# Mutating an antibody against Photobacterium thymidylate kinase

The binder, an antibody Fv, covers a surface of Photobacterium thymidylate kinase made of one face of a helix, several strands and their neighbouring loops. Charged and hydrophobic side chains share this patch.

Target sequence: MVLSECRQLMSQHSFVEARLVHDFLSAGWSIHFIDYEGNDVPLTDTYGIPCSFDSLKQAEDQVNQVGECPVRIDSLFRFAER

Starting Fv: VH: EVQLVQSGPELKKPGASVKVSCKASGYTFTRYYMNWVRQAPGQGLEWMGWINTRIGKPTYADDFKGRFVFSLDTSVSTAYLQISSLKAEDTAVYYCERESYDSNWGQGTLVTVSS VL: DIQVTQSPSSLSASVGDRVTITCITSTDVSYRLNWYQQKPGKVPKLLISGADDLGPGVPSRFSGSGSGTDFTLTISSLQPEDVATYYCLQSRINNPTFGQGTKVEIK

Structure prediction before any mutation:
């Protein structure tokens, strides 16, 4: 889901948290918004490719630009948790 | 500048209750989880649990289910830890910690439980 | 319950020595392992997140490695200000669990 769509959903208070996920293979961080139903909504570019950030701080800053959503620091292999 | 300022030390008798406050400043309180960590004197760290600061939903580690309650007052950007039915083994320093890339810690609150 | 075991429990080394601290988990925690430093009388400080990502302002002599169950914190050249207790924290399985800590002293 692209940034503008995430901002729209955020303005509707659709997300419970934003998980910052370390992808060790890509050497970056990705952003996964979690809604109240537990659905995982990754932030992507217009081609559907997950956005990657060089640092945890950059990923956190991007969530703060999307809106008011508590940040949760996670790992790639935690996607199997609820 | 991010700051977490905790309430002062507490001296309590067994069976009493205590409420530790953690007042946040320098950031938007509801954008970060707040964690609670305990350290008994001369001992290591214990992760007690966390609270989602936007919806107020706490999660407790197994050893802290029961007598330990996390709560918030978002109007004053403050997280609370309440401990009921205090026991001598609850004597510890209690920290709040903001879950962020830079991991901000409160200064700690010593709770002493002694007859 | 997950067990998180640090070794050694304490060590004493000279300024300039390479110091290695290990953290072993009883269950696979992937890369969800943090390292914290607590200097005497001070609050804990995050050194490393996600097994190997240095926290802000952390000197480059600190490094982390490992995944799964075996993790290492390395201080390439021990300095006097590195006197502290070091804790690993797993945050994948159940609630986060600290290791018991490793006390580092200067000879």
């Amino acid at each position: 889901m692209v940034l503008s769509e995430c901002r729209q959903l955020m303005s509707q208070h659709s997300f419970v948290e934003a998980r910052l996920v370390h992808d060790f293979l890509s050497a970056g961080w990705s952003i996964h918004f979690i809604d109240y139903e537990g659905n995982d909504v990754p932030l992507t570019d217009t081609y559907g490719i997950p956005c990657s950030f060089d640092s945890l701080k950059q990923a956190e800053d991007q969530v703060n630009q999307v809106g008011e959503c508590p940040v949760r620091i996670d790992s790639l292999f935690r996607f199997a948790e609820r | 500048e991010v700051q977490l300022v905790q309430s002062g030390p507490e001296l309590k008798k067994p069976g009493a209750s205590v409420k530790v406050s953690c007042k946040a400043s320098g950031y938007t309180f509801t954008r970060y989880y707040m964690n609670w960590v305990r350290q008994a004197p001369g001992q290591g760290l214990e992760w007690m649990g966390w609270i989602n600061t936007r919806i107020g939903k706490p999660t407790y580690a197994d050893d802290f289910k029961g007598r330990f309650v996390f709560s918030l007052d978002t109007s004053v950007s403050t997280a609370y830890l309440q401990i009921s039915s205090l026991k001598a083994e609850d004597t510890a320093v209690y920290y709040c910690e903001r879950e962020s890339y830079d991991s901000n810690w409160g200064q700690g609150t010593l709770v002493t439980v002694s007859s | 319950d997950i067990q998180v075991t640090q070794s050694p429990s304490s060590l004493s080394a000279s300024v300039g020595d390479r110091v290695t601290i290990t953290c072993i988990t009883s269950t696979d925690v992937s890369y969800r392992l943090n390292w914290y430093q607590q200097k005497p009388g001070k609050v804990p400080k995050l050194l490393i997140s996600g097994a190997d990502d240095l926290g802000p302002g952390v000197p480059s002599r600190f490094s982390g490695s490992g995944s799964g169950t075996d993790f290492t914190l390395t201080i390439s050249s021990l300095q006097p200000e590195d006197v502290a207790t070091y804790y690993c924290l797993q945050s994948r399985i159940n609630n986060p669990t600290f290791g018991q800590g490793t006390k580092v002293e200067i000879k």

All structures and binding effects described here are computed, and none is measured. Binder residues carry VH or VL and are numbered sequentially along each chain; unlabelled residues belong to the target. Each mutant is built on the running best, initially the starting Fv, and compared with it.

## 1. VH positions 32 and 50

Mutating VH Tyr32 to Arg and VH Trp50 to Gly makes predicted affinity much lower. VH Tyr32 ordinarily hydrogen-bonds to Glu60 and Asn64 on the helix, while VH Trp50 lies against Arg72. The mutant cannot be placed reliably, so its contacts are unknown, but losing both rings plausibly removes considerable support.

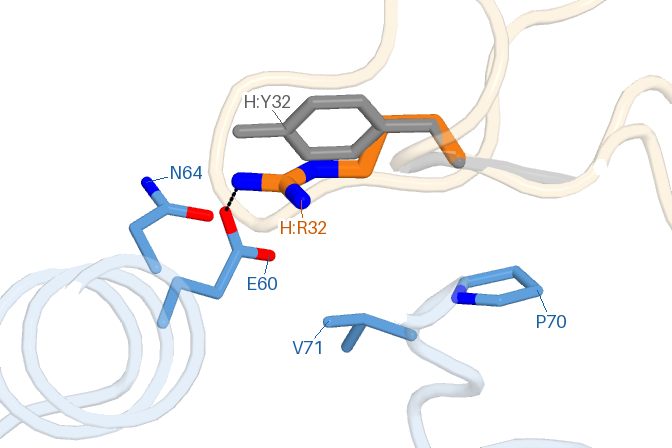
VH Tyr32 to Arg near Glu60 and Asn64, with the old side chain gray, the new one orange and target residues blue. Each close-up shows one of several predicted models, with close polar atoms joined by dashes; the text goes by what most predictions agree on, which may be fewer bonds.

## 2. VL positions 30 and 93

VL Ser30 to Ile with VL Ile93 to Thr is predicted to be beneficial. Neither original residue holds a steady contact. VL Ile30 now rests against Leu76, and VL Thr93 grazes Arg78. The new hydrophobic pairing is a likely contributor, though the mutations are not tested separately. Both enter the running best.

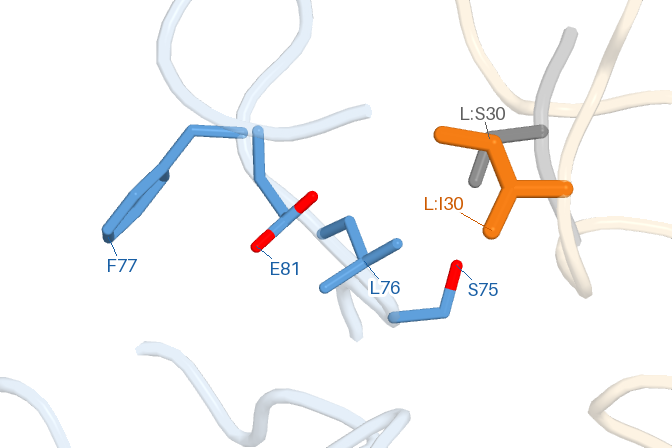
VL Ser30 to Ile beside Ser75, Leu76 and Phe77.

## 3. VH positions 32 and 33

Predicted affinity is far lower with VH Tyr32 to Leu and VH Tyr33 to Thr. Besides the helix contacts of VH Tyr32, this puts at risk those of VH Tyr33, which hydrogen-bonds to Glu17 and leans on Pro70 and Arg72. No dependable complex emerges; the shorter replacements probably lack tyrosine's polar reach.

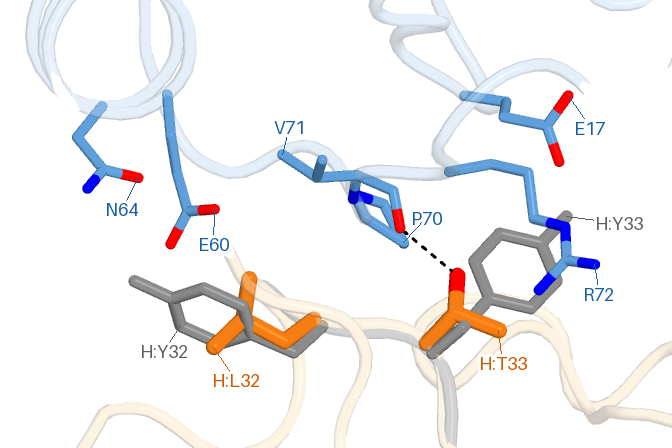
VH Tyr32 to Leu and VH Tyr33 to Thr among Glu17, Glu60, Asn64 and Arg72.

## 4. VH position 31 and VL position 50

VH Arg31 to Leu plus VL Gly50 to Lys is predicted to be strongly deleterious. In the running best, VH Arg31 hydrogen-bonds to Asn64, and VL Gly50 just reaches His22. Lost hydrogen bonding or crowding by lysine could be responsible, but the mutant's placement is too uncertain to tell.

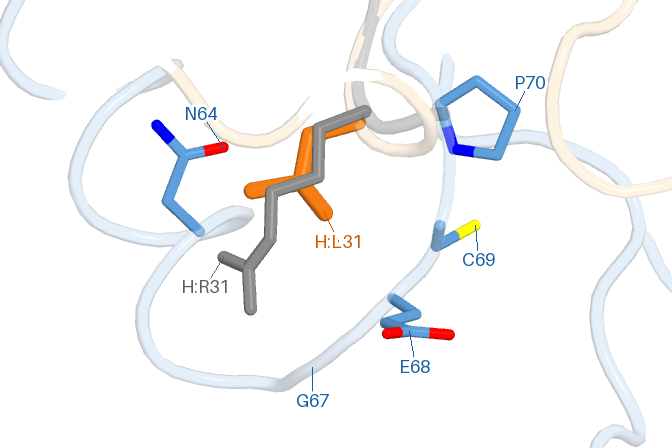
VH Arg31 to Leu near Asn64 and Glu68.

## 5. VH position 54 and VL position 92

With VH Arg54 to Trp and VL Arg92 to Ala, predicted affinity is higher. VH Trp54 gives up the arginine's hydrogen bonds to His13 and the Phe15 backbone, but spreads across His13, Glu68 and Pro70 and bonds to Tyr36. A broad ring seems to suit these loops. VL position 92 remains peripheral, while Phe77 gains contacts with VH Trp47 and VH Trp50. Both mutations are kept.

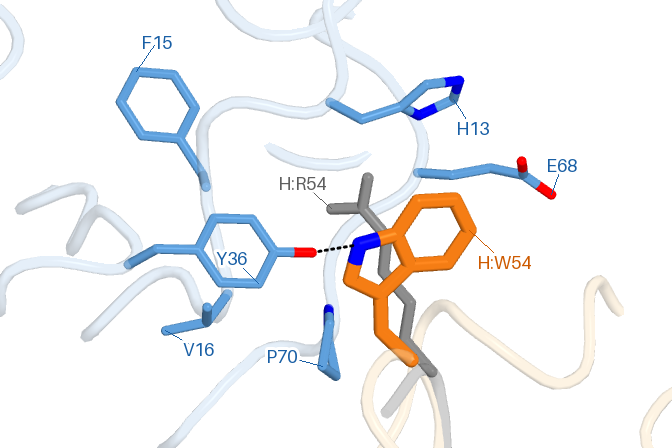
VH Arg54 to Trp among His13, Tyr36, Glu68 and Pro70.

## 6. VH position 31 and VL position 32

Combining VH Arg31 to Leu with VL Arg32 to Ile gives much lower predicted affinity. VH Leu31 still touches Asn64 and Glu68 but loses the side-chain hydrogen bond to the Asn64 backbone. VL Ile32 exchanges a salt bridge with Asp74 for packing against Ser75 and Phe77. Hydrocarbon may be a poor fit at either polar site.

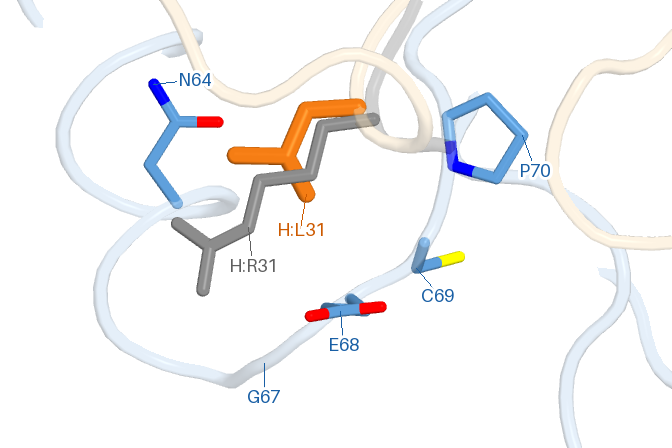
VH Arg31 to Leu beside Asn64, Gly67 and Glu68.

## 7. VH position 31 and VL position 53

VH Arg31 to Ser and VL Asp53 to Asn are together predicted to be beneficial, and both carry forward. VH Ser31 retains the backbone hydrogen bond to Val71 but sheds the arginine's contacts with Asn64 and Glu68. VL position 53 moves from brushing Trp29 to brushing Ser75. These contacts do not explain the gain.

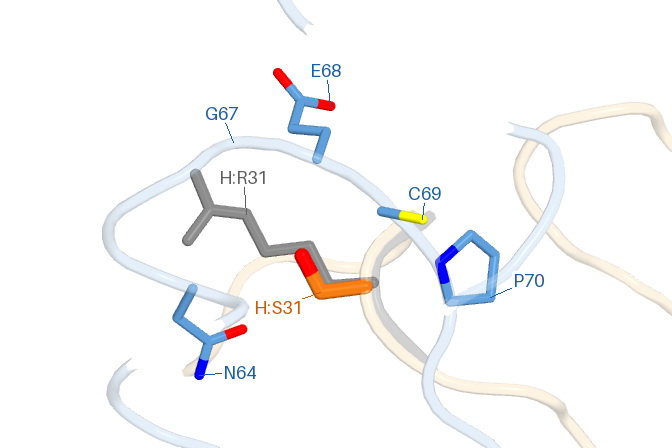
VH Arg31 to Ser near Asn64, Glu68 and Pro70.

## 8. VH position 52 and VL positions 32 and 96

For VH Asn52 to His, VL Arg32 to Asn and VL Pro96 to Phe, predicted affinity is higher. VH His52 preserves a hydrogen bond to the Val16 backbone and adds contact with Pro70. VL Asn32 bonds to Ser75, so the Asp74 salt bridge appears dispensable. VL Phe96 only skims Arg72, where the proline lay against Phe77.

The Fv also shifts, breaking the VH Ser31 bond to Val71 and bringing VL Tyr31 against His22 and Ile73. No single mutation can be credited, and all three join the running best.

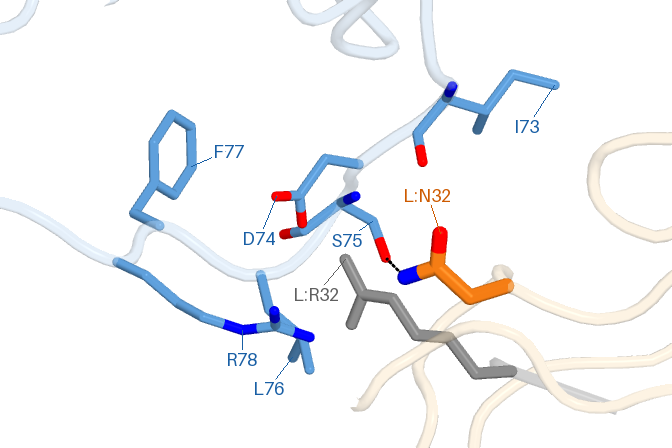
VL Arg32 to Asn beside Asp74, Ser75 and Arg78.

## 9. VL positions 30 and 31

VL Ile30 to Tyr with VL Tyr31 to His is predicted to be deleterious. VL Tyr30 meets Phe77 instead of Ser75 and Leu76. VL His31 merely grazes Ser75, losing the tyrosine's hydrogen bond to the His22 backbone and its packing against His22, Phe24 and Ile73. The smaller ring probably cannot span this patch.

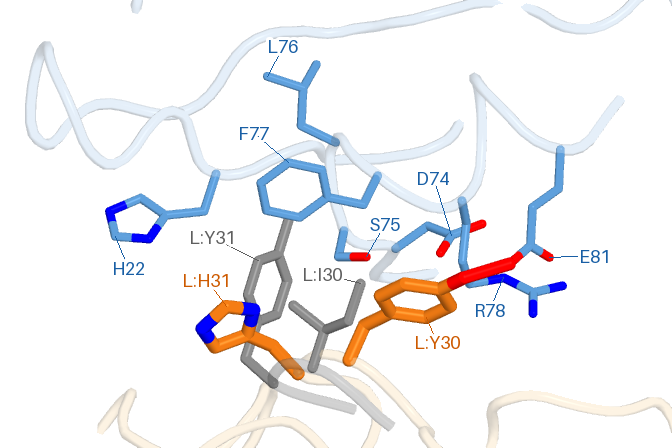
VL Ile30 to Tyr and VL Tyr31 to His near His22, Ser75, Leu76 and Phe77.

## 10. VH positions 31, 35 and 100

Predicted affinity is far lower after VH Ser31 to Met, VH Asn35 to Asp and VH Ser100 to Tyr. VH Met31 adds contacts with Val63, Asn64 and Glu68, while VH Asp35 loses a faint one with Arg72. VH Tyr100 trades the serine's hydrogen bond to Glu60 for packing that includes Leu20, Val71 and Ile73. The Fv shifts and VH Tyr32 loses its bond to Asn64, suggesting that the added bulk disturbs the fit.

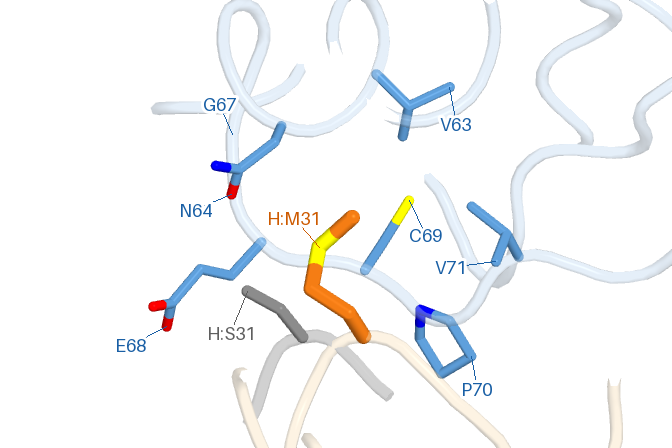
VH Ser31 to Met near Val63, Asn64 and Glu68.

## 11. VH positions 35 and 101

The pair VH Asn35 to Ser and VH Tyr101 to Gln is predicted to be highly deleterious. VH Ser35 has no steady contact. VH Gln101 still meets Leu56, Lys57 and Glu60, though without a flat ring. VH Asp102 gains a salt bridge with Lys57 but approaches the like-charged Glu60, and VH Tyr33 leaves Arg72. Repulsion and looser packing may both contribute.

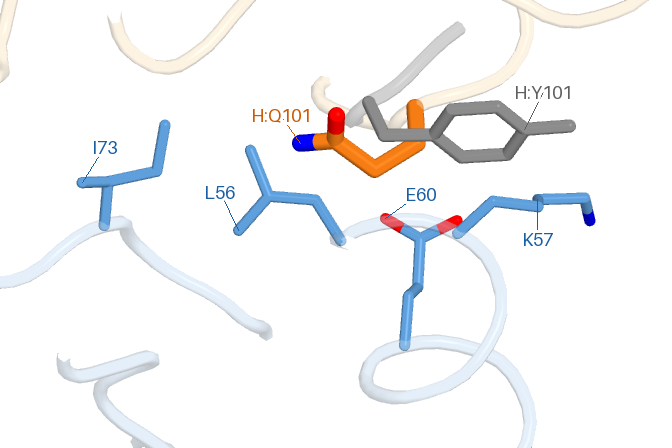
VH Tyr101 to Gln beside Leu56, Lys57 and Glu60.

## 12. VH position 100 and VL position 50

VH Ser100 to Asn together with VL Gly50 to Tyr makes predicted affinity much lower. VL Tyr50 gains contact with Leu56 and Ile73, but VH Asn100 loses the Glu60 hydrogen bond, and VH Thr30 loses its bond to Glu68. Either position may have little room for a larger residue.

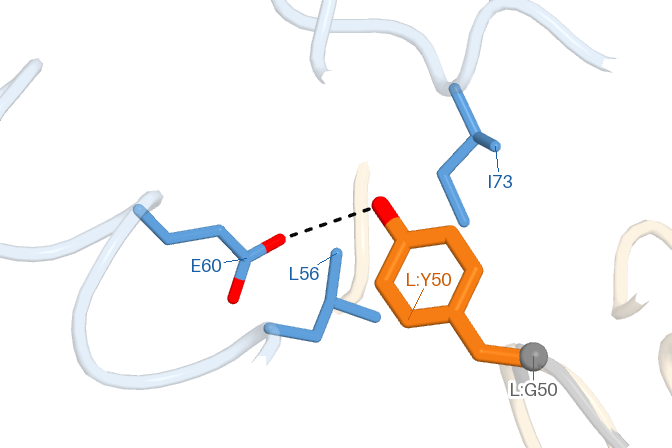
VL Gly50 to Tyr near Leu56, Glu60 and Ile73, with the old binder laid onto the new pose.

## 13. VH positions 28 and 54

With VH Thr28 to Val and VH Trp54 to Pro, predicted affinity is lower. VH Val28 touches Glu68 just as the threonine does. VH Pro54 reaches Pro70 but leaves His13 and Glu68, so the lost ring surface is the more visible explanation.

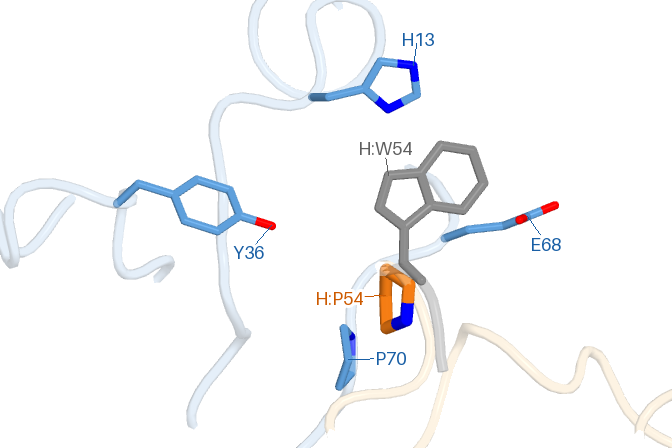
VH Trp54 to Pro among His13, Glu68 and Pro70.

## 14. VH positions 33 and 101

VH Tyr33 to Phe plus VH Tyr101 to Ile is predicted to be severely deleterious. The complex is not modelled with confidence, leaving only chemistry to guide us. Phenylalanine lacks the hydroxyl that bonds to Glu17, and isoleucine offers no ring to lay along Leu56, Lys57 and Glu60.

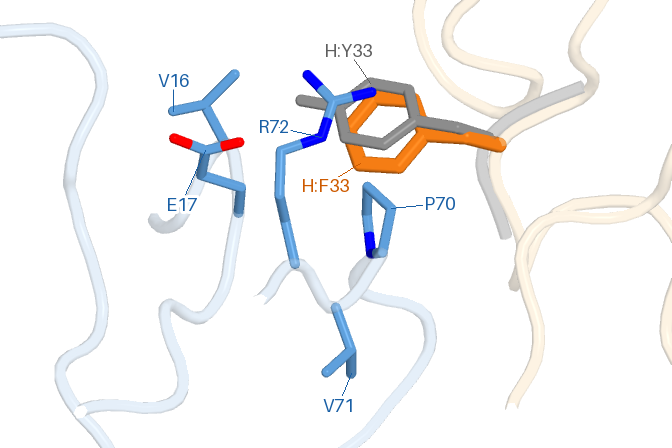
VH Tyr33 to Phe near Glu17, Pro70 and Arg72, with the mutant laid onto the earlier design's pose.

## 15. VH position 54 and VL position 30

Changing VH Trp54 to Gln and VL Ile30 to Trp yields lower predicted affinity. VH Gln54 only brushes His13 and Glu68. VL Trp30 keeps Ser75 but, like the tyrosine tried there, reaches Phe77 instead of Leu76. VL Tyr31 also loses its His22 hydrogen bond, perhaps displaced by its bulkier neighbour.

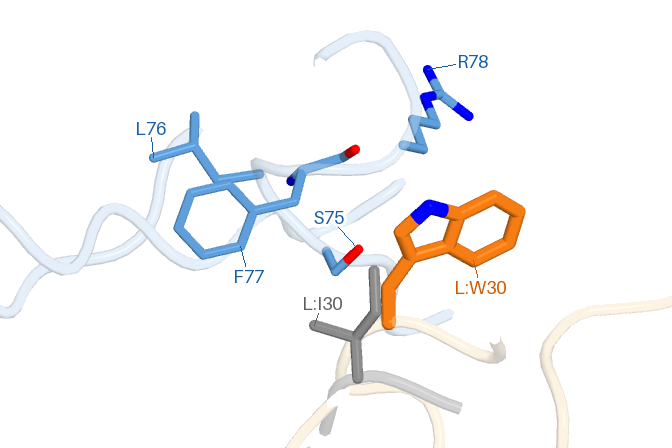
VL Ile30 to Trp beside Ser75, Leu76 and Phe77.

## 16. VH position 100 and VL position 92

VH Ser100 to Thr with VL Ala92 to Gly is predicted to be strongly deleterious. The original residues hydrogen-bond to Glu60 and, through the binder's backbone, to Arg78, respectively. The mutant has no trustworthy placement. Threonine's extra methyl might crowd the site, or glycine might loosen its loop.

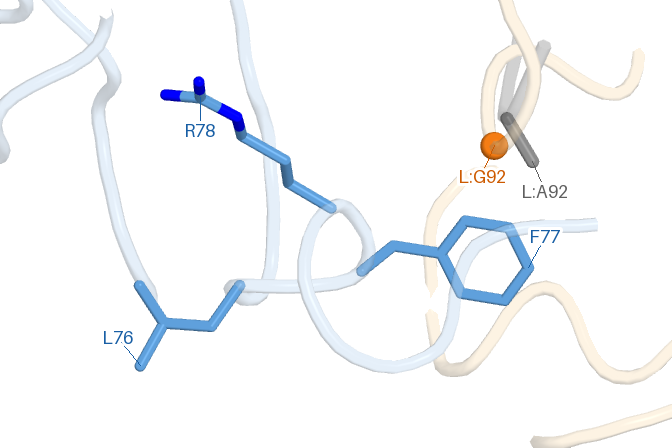
VL Ala92 to Gly near Leu76, Phe77 and Arg78.

## 17. VH positions 30 and 32

For VH Thr30 to Leu and VH Tyr32 to Arg, predicted affinity is far lower. No reliable structure results. Leucine cannot reproduce the threonine's side-chain hydrogen bonding at Glu68, and arginine, despite a charge complementary to Glu60, may not reproduce the tyrosine's fit against the helix.

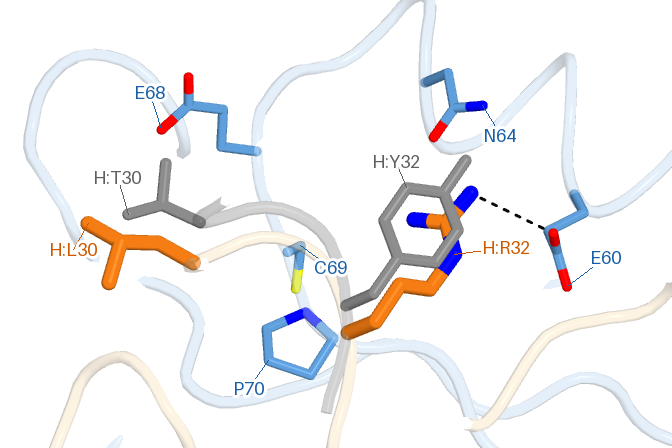
VH Thr30 to Leu and VH Tyr32 to Arg near Glu60, Asn64 and Glu68.

## What this target wants

The overall best is mutant 8, which also carries the mutations of mutants 2, 5 and 7. Its interface is confidently modelled, and its predicted affinity is much higher than that of the starting Fv.

Final Fv: VH: EVQLVQSGPELKKPGASVKVSCKASGYTFTSYYMNWVRQAPGQGLEWMGWIHTWIGKPTYADDFKGRFVFSLDTSVSTAYLQISSLKAEDTAVYYCERESYDSNWGQGTLVTVSS VL: DIQVTQSPSSLSASVGDRVTITCITSTDVIYNLNWYQQKPGKVPKLLISGADNLGPGVPSRFSGSGSGTDFTLTISSLQPEDVATYYCLQSATNNFTFGQGTKVEIK

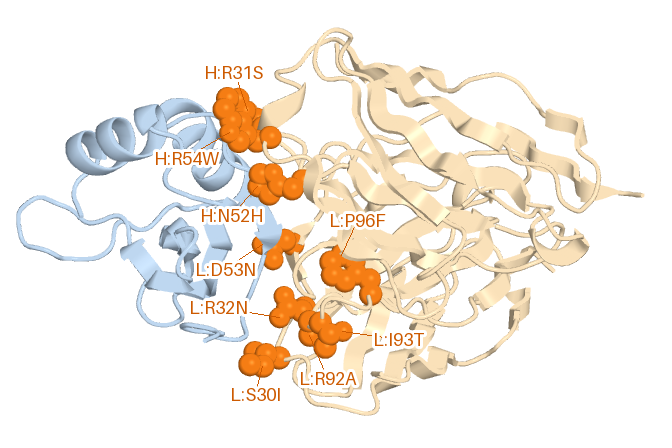
The final complex, with the target pale blue, the binder pale orange and side chains that differ from the start as orange spheres.

Because mutations always come in groups, preferences at single positions are inferences. The predictions favor a core of tyrosines: VH Tyr32 and VH Tyr101 on the helix, VH Tyr33 between Glu17 and Arg72, and VL Tyr31 across His22, Phe24 and Ile73. VH Trp50 and the VH Glu99 salt bridge further engage Arg72, while small hydroxyl side chains, VH Thr30 and VH Ser100, bond to Glu68 and Glu60.

Around this core, the predictions favor rings at VH positions 52 and 54, a compact hydrophobic VL Ile30 against Leu76, and small polar residues at VH position 31 and VL position 32. They disfavor replacing the core tyrosines, enlarging VH Ser100 or VL Gly50, and placing Leu or Met at VH position 31 or large rings at VL position 30. Added bulk is a poor trade when it costs existing hydrogen bonds.